# Fitting a nanobody to a mixed surface on plastocyanin

This site on plastocyanin posed a problem of mixed chemistry. Exposed aromatic and aliphatic side chains lay among hydroxyls and acidic groups, so a binder had to cover the nonpolar surface while leaving the polar groups either paired or in water.

Target sequence: MLRKSGLLALALAGHAAPLHAEEHYVLMMGAGYFPDVVYPVVGDTVRFVNSGDAAMMATATDGSWTTGSLPPEAVYILPVTEGLTQEYTNGLSLESDSFVSGVIDHANRAPIELENNQ

Starting nanobody: QVQLQESGGGLVQAGGSLRLSCAASGYTISKYYVGWYRQAPGKEREFVAAIKSDGKTYYADSVKGRFTISRDNAKNTVYLQMNSLKPEDTAVYYCAAKGVRDSEFSEYWGQGTQVTVSS

This is the structural model for those sequences.
């Protein structure tokens, strides 16, 4: 269930940047984040939506940002700034059976999905 | 192994409708969060809609009221009904699934199906 990726960067001629910040959804599902990696650019937002049955949070690994504990159906909107810490967890110990993590990768483009992994 | 196969894309005039299908094999779709994402030329992949294992649905603001996600457990398939299509809906549409249990926490993506909305 693994995917491999790889795409050469596209050089597009039209350079007028979109004037609209984009919003990237992350569903918080108790057992994880969906998708577990998002690829915003600085100026975008990440919308965390707790779609699970219990409170859950997303907290940067260095503590620099957090959604706090979100009850079911609650929403948190995180601005993507230069230097935003990319890795986050649900705040549990790495040794916990319930530890989950995600990545806000504002340094790279989403890979073109090339695989249907096992 | 889980495989997702999208179908139903094509060319449609603005105001028209299309129904996308995401057929799953290798796993029972009702145990997954299943979502639709899209990527237009020059843009990052964006969320469209999702359905939870219990049937609750979520939509991006840009598609609310026009798109409907649904699931047919007997066919092991998730659908995206797209009505009132606009040229801005032009994109490759991807189906994705995520397991609901910690020990089987895998994320799967289909190959994508092209939707083109012409005026």
């Amino acid at each position: 269930m693994l995917r491999k990726s790889g795409l050469l960067a596209l050089a597009l001629a039209g350079h007028a940047a979109p004037l609209h910040a984009e919003e990237h959804y992350v569903l918080m599902m108790g057992a994880g984040y969906f998708p577990d990696v998002v690829y915003p650019v600085v100026g975008d937002t990440v919308r965390f939506v707790n779609s699970g049955d219990a409170a859950m949070m997303a907290t940067a690994t260095d503590g620099s940002w957090t959604t706090g504990s979100l009850p079911p159906e609650a929403v948190y909107i995180l601005p993507v700034t230069e230097g935003l810490t990319q890795e986050y967890t649900n705040g549990l110990s790495l040794e916990s059976d319930s530890f989950v993590s995600g990545v806000i990768d504002h340094a790279n483009r989403a890979p073109i999905e090339l695989e249907n992994n096992q | 192994q889980v495989q997702l196969q999208e179908s139903g894309g094509g060319l449609v005039q603005a105001g028209g409708s299309l129904r996308l299908s995401c057929a799953a094999s290798g796993y029972t779709i009702s145990k997954y969060y299943v979502g639709w994402y899209r990527q237009a030329p020059g843009k990052e992949r964006e969320f469209v809609a999702a359905i939870k294992s219990d049937g609750k649905t979520y939509y991006a603001d840009s598609v609310k009221g026009r798109f409907t996600i649904s699931r047919d457990n007997a066919k092991n398939t998730v659908y995206l009904q797209m009505n009132s299509l606009k040229p801005e809906d032009t994109a490759v549409y991807y189906c994705a699934a995520k397991g609901v249990r910690d020990s089987e926490f895998s994320e799967y993506w289909g190959q994508g199906t092209q939707v083109t909305v012409s005026s």

All structures and binding effects described here were computed rather than measured. Numbering is sequential along each chain and follows no antibody scheme. Each mutant was made from, and compared with, the baseline, meaning the best design up to that point.

## CDR3 and its neighbours

The first replacement was Val100 to Ser in the binder's CDR3 loop, where valine only grazed target Ala31. Predicted binding was weaker. No reliable pose emerged, and so marginal a contact did little to explain the loss.

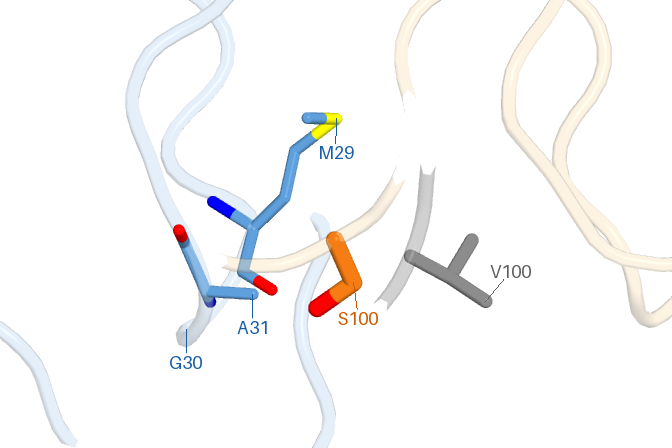
Val100 to Ser, overlaid on the baseline pose near target Met29 and Ala31, with the old side chain gray, the new one orange and target residues blue. Only one of the repeated predictions is pictured each time, with dashes for its possible hydrogen bonds; the text goes by what most predictions agree on, which may be fewer bonds.

Val100 to Ser was next combined with Lys31 to Asn and Gly99 to Tyr. Binder Lys31, in CDR1, had no steady partner, and Gly99 brushed target Met29. This mutant was a poorer predicted binder, and its placement was uncertain. A ring in place of glycine may have crowded the loop, but that change was not tested alone.

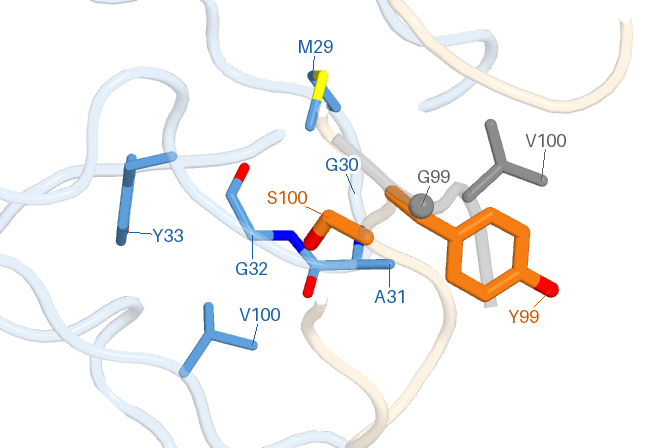
Val100 to Ser and Gly99 to Tyr, overlaid on the baseline pose near target Met29 through Tyr33.

Val100 to Tyr put a larger side chain at the light contact with target Ala31. The mutant was predicted to bind more weakly, again without a dependable pose. Since both smaller and larger residues fared worse, valine may have suited the loop's shape in this background.

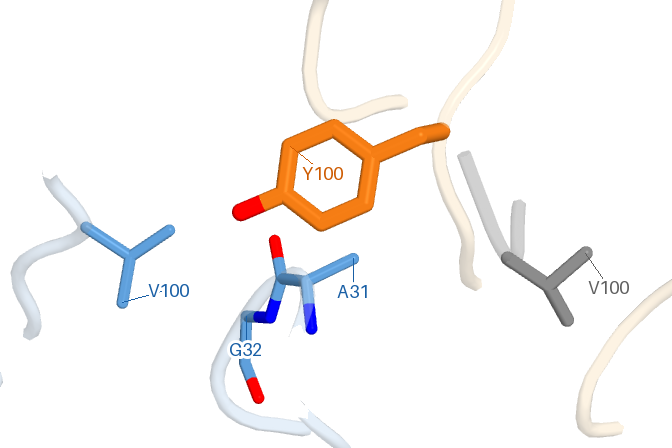
Val100 to Tyr, overlaid on the baseline pose near target Ala31 and Gly32.

Ala97 to Trp, Lys98 to Pro and Glu107 to Tyr changed the base of CDR3. Ala97 scarcely reached target Phe34. Lys98 lay against target Met29 and Phe34, hydrogen-bonded to the backbone of target Tyr33 and formed a salt bridge with Asp36. Glu107 rested on target Phe34 and Pro35 and hydrogen-bonded to the Asp36 backbone. Predicted binding was weaker, and the new contacts could not be assigned. Lost polar bonds, added bulk or proline's backbone constraint could each have contributed.

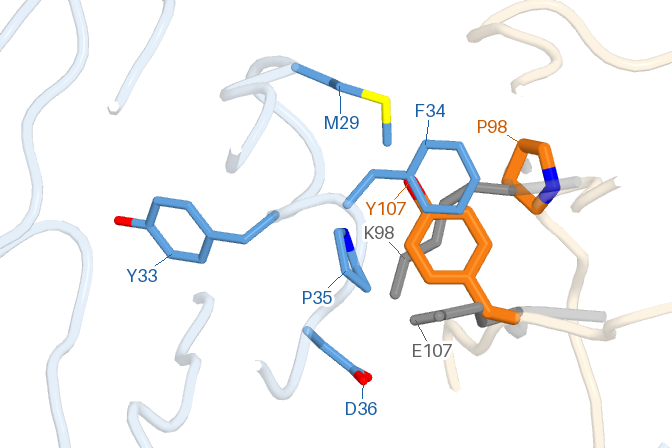
Glu107 to Tyr and Lys98 to Pro, overlaid on the baseline pose near target Phe34, Pro35 and Asp36.

Another mutant combined Ala50 to Tyr, Lys98 to Trp and Tyr108 to Leu. Besides the lysine's contacts, these involved a faint touch of Ala50 on target Leu27 and the packing of Tyr108 against target Asn117. It was a poorer predicted binder with no trustworthy pose. Tryptophan cannot form a salt bridge, which was one possible cause among several.

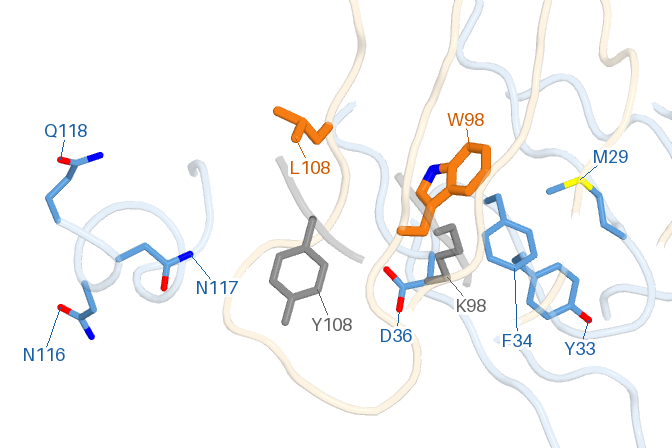
Lys98 to Trp and Tyr108 to Leu, with target Met29, Phe34, Asp36 and Asn117.

## The rim of the interface

Lys31 to Asn and Val100 to Ser were then joined by Glu104 to Lys. Of the old residues, only Val100 met the target, lightly at Ala31. Predicted binding was stronger, and all three replacements entered the baseline. The pose shifted: binder Tyr33 gained packing and a hydrogen bond with target Ser51, and binder Ser103 settled against target Ala31. Ser100 merely skimmed target Met29 and Ala31, while Asn31 and Lys104 made no lasting contact. The charge reversal at 104 may have suited the acidic target, but the gain belonged to the combination.

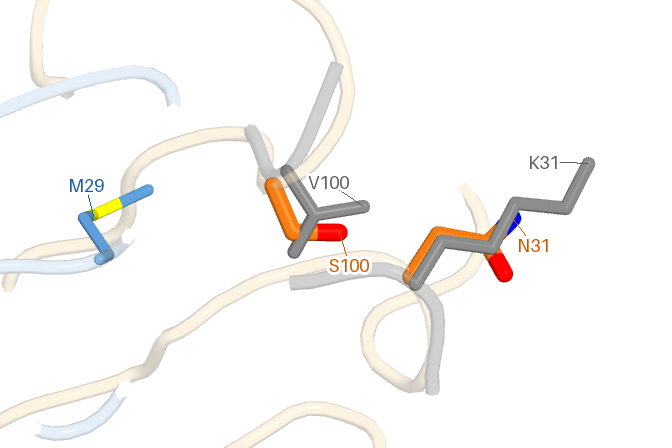
Val100 to Ser and Lys31 to Asn, with target Met29.

Thr28 to Ser removed a methyl group from a CDR1 residue with no steady target contact. The mutant was predicted to bind far more tightly and became the baseline. Ser28 also lacked a partner, and binder Ser103 lost its packing against target Ala31. The contacts did not explain the gain, although an effect on loop shape was possible.

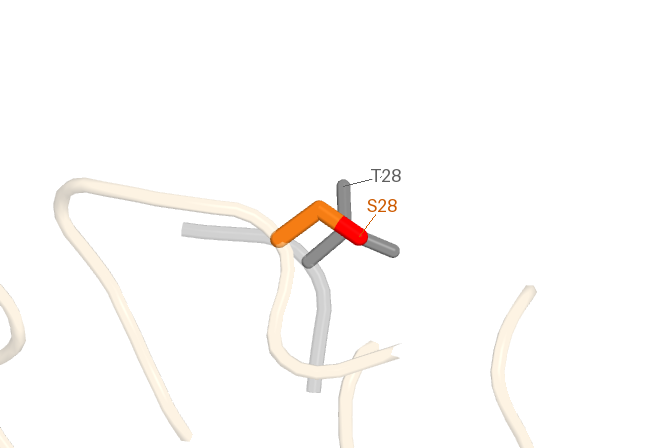
Thr28 to Ser, with no target residue close enough to be drawn.

## Across the binding face

Tyr58 to Asn altered a CDR2 residue that lay against target Val49, Ser51 and Glu73 and hydrogen-bonded to that glutamate. Predicted binding was far weaker, and the complex could not be placed reliably. Asparagine was probably too short and polar to cover these residues while reaching the carboxylate.

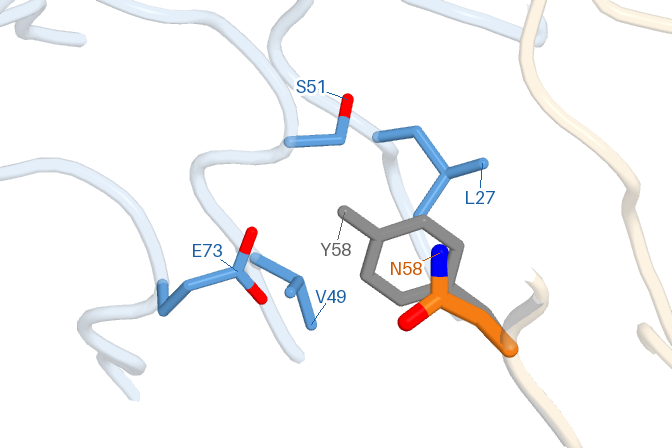
Tyr58 to Asn, overlaid on the baseline pose near target Leu27, Val49, Ser51 and Glu73.

Glu107 to Ser shortened the binder residue that touched target Phe34 and Pro35 and bonded to the Asp36 backbone, close to that aspartate's negative charge. The result was a much poorer predicted binder with an unresolved pose. The glutamate's packing and hydrogen bond apparently outweighed any repulsion.

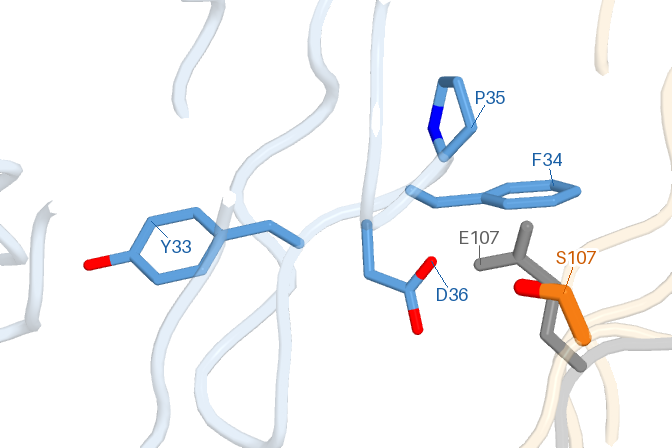
Glu107 to Ser, overlaid on the baseline pose near target Phe34, Pro35 and Asp36.

Tyr33 to Trp, Lys52 to Asn and Arg101 to Asp came together. Binder Tyr33 contacted target Leu27, Met29, Phe34 and Ser51, hydrogen-bonding to the serine's side chain and backbone. Lys52 bonded to that backbone too and paired with target Asp53, while Arg101 grazed target Ala31. The mutant was predicted to bind more weakly. Trp33 reached target Gly52 but lost Leu27 and the hydrogen bonds. Asn52 kept only the backbone bond, and Asp101 had no steady partner. Elsewhere, binder Lys43 lost its salt bridge to target Glu22. Any of these losses might have mattered.

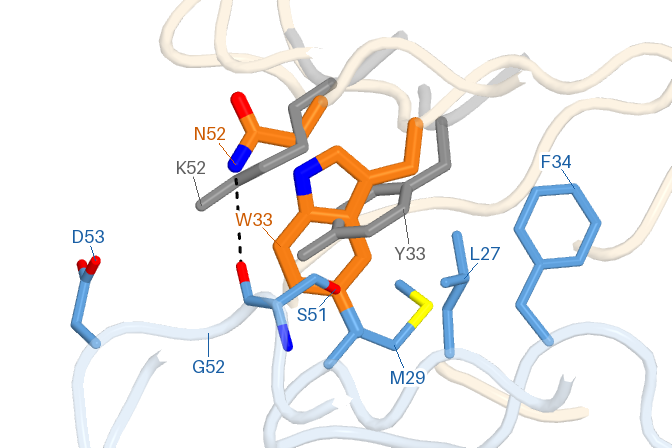
Tyr33 to Trp and Lys52 to Asn, with target Leu27, Met29, Phe34, Ser51 and Asp53.

The next mutant carried Gly35 to Asn, Ala97 to Gly and Tyr108 to Phe. Gly35 and Ala97 both brushed target Phe34, and Tyr108 by now had no stable contact. Predicted binding was much weaker, with no credible pose. Changing the small residues beside the target's ring may have disturbed its seat.

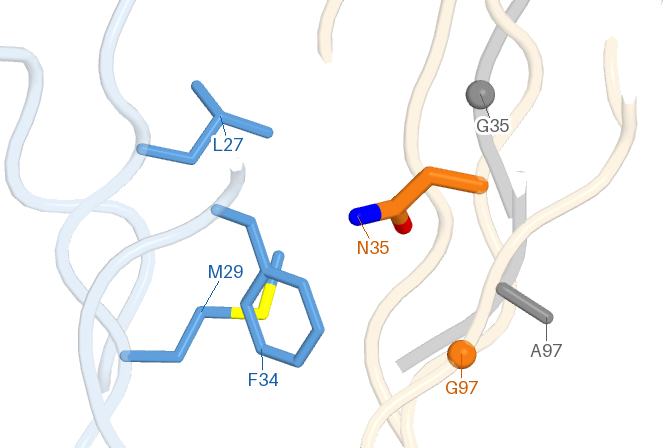
Gly35 to Asn and Ala97 to Gly, with target Leu27, Met29 and Phe34.

Tyr33 to Trp was also made alone, at the binder position linking the target's nonpolar patch to Ser51. This was a far poorer predicted binder. The indole still met target Met29, Phe34 and Ser51 but lost Leu27 and the hydrogen bonds, suggesting that extra size could not replace fit. The earlier mutant containing Trp33 had suffered less, so its other replacements may have partly compensated.

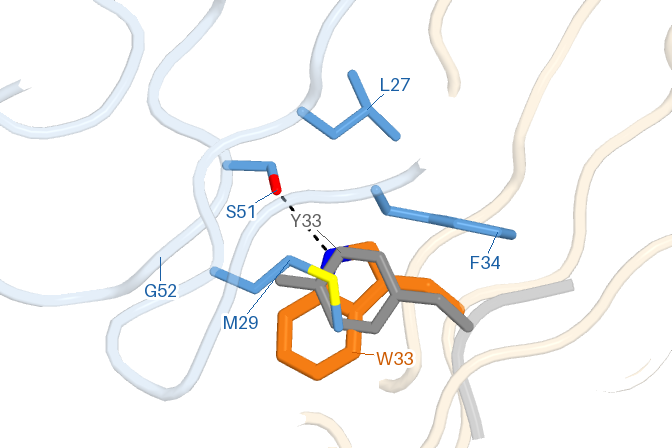
Tyr33 to Trp, with target Leu27, Met29, Phe34 and Ser51.

Lys98 to Leu exchanged the binder side chain that ran along target Met29, Tyr33 and Phe34 and paired with Asp36. The mutant was predicted to bind far more weakly, and its contacts were uncertain. The site probably needed both parts of lysine, the hydrocarbon stem for packing and the charged tip for polar bonds.

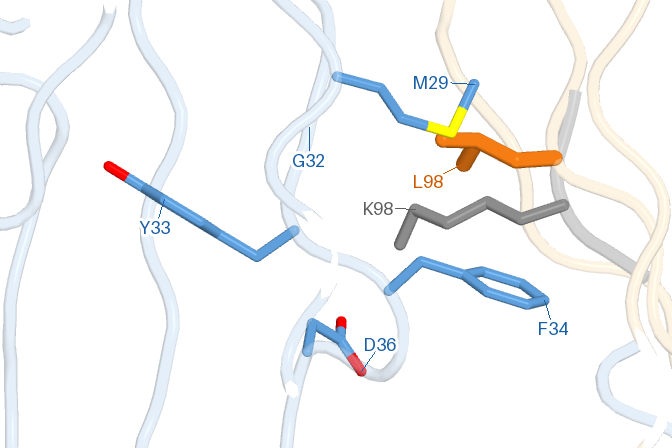
Lys98 to Leu, with target Met29, Tyr33, Phe34 and Asp36.

## Around target Ser51

Tyr33 to Phe was combined with two reversions, Ser100 to Val and Lys104 to Glu. Binder Tyr33 held its bonds to target Ser51, whereas Ser100 only skimmed target Met29 and Ala31, and Lys104 just reached target Asp36. Predicted binding was far weaker. Phe33 touched target Met29 and Ser51 but lost Leu27, Phe34 and the hydrogen bonds. The missing hydroxyl was a plausible cause, though inseparable from the reversions.

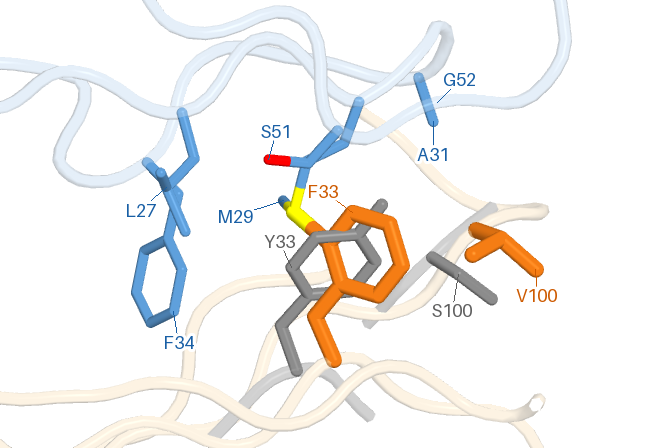
Tyr33 to Phe and Ser100 to Val, with target Leu27, Met29, Ala31, Phe34 and Ser51.

Lys52 to Thr shortened the CDR2 residue that leaned on target Ser51, bonded to its backbone and formed a salt bridge with Asp53. The mutant was a better predicted binder and became the baseline. Thr52 hardly met target Ser51. In the framework, binder Glu44 left target Arg109 and gained hydrogen bonds to target His24 and the Val41 backbone, while binder Lys43 lost its bridge to target Glu22. The smaller residue may have let the wider interface settle more favorably, even at the cost of salt bridges.

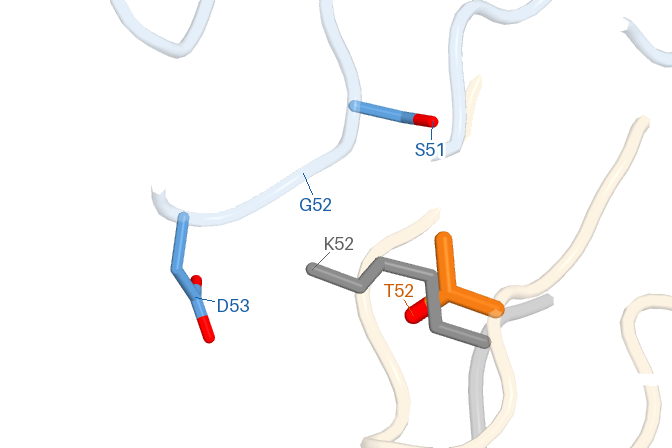
Lys52 to Thr, with target Ser51, Gly52 and Asp53.

Tyr33 to Met put a flexible chain in place of the binder ring spanning target Leu27, Met29, Phe34 and Ser51. Predicted binding was weaker. Met33 kept the nonpolar partners but lost Ser51, and binder Tyr58 lost contact with target Leu27. Tyrosine seemed to suit this position because it supplied packing and hydrogen bonding together.

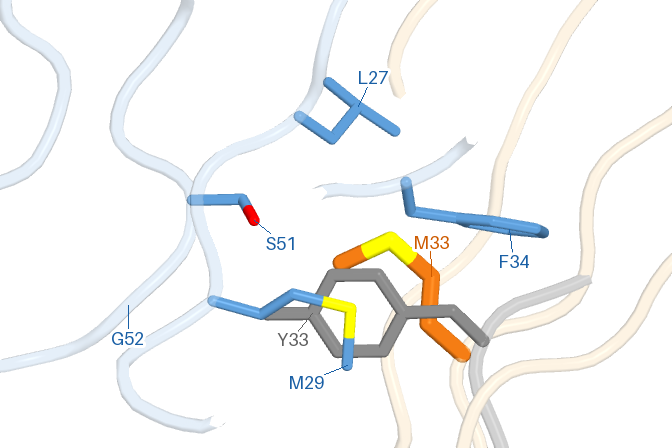
Tyr33 to Met, with target Leu27, Met29, Phe34 and Ser51.

## The whole interface

The best design carried Thr28 to Ser, Lys31 to Asn, Lys52 to Thr, Val100 to Ser and Glu104 to Lys. It was predicted to bind far more tightly than the start, with a confidently modelled interface.

Final sequence: QVQLQESGGGLVQAGGSLRLSCAASGYSISNYYVGWYRQAPGKEREFVAAITSDGKTYYADSVKGRFTISRDNAKNTVYLQMNSLKPEDTAVYYCAAKGSRDSKFSEYWGQGTQVTVSS

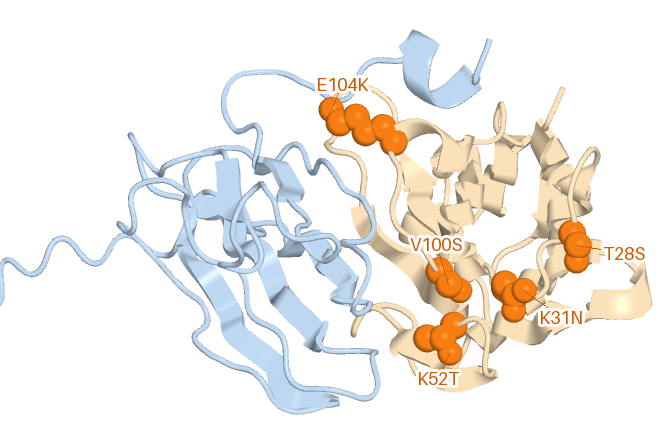
The final complex, with the target pale blue, the binder pale orange and side chains that differ from the start as orange spheres.

The predictions favored side chains that combined packing with a polar bond. On the binder, these were Tyr33 between the target's nonpolar patch and Ser51, Tyr58 across target Val49 to Glu73, Lys98 along target Phe34 to Asp36, and Glu107 over target Pro35 to the Asp36 backbone. Small polar residues were preferred at binder positions 28 and 52, while Asn31, Ser100 and Lys104 were supported only as a set.

The predictions argued against replacing either tyrosine, removing the charge at binder position 98, or shortening Glu107 merely to avoid a like charge. More tentatively, since those replacements came in groups, they disfavored added bulk at binder positions 35, 50, 97 and 99, beside the target's nonpolar patch.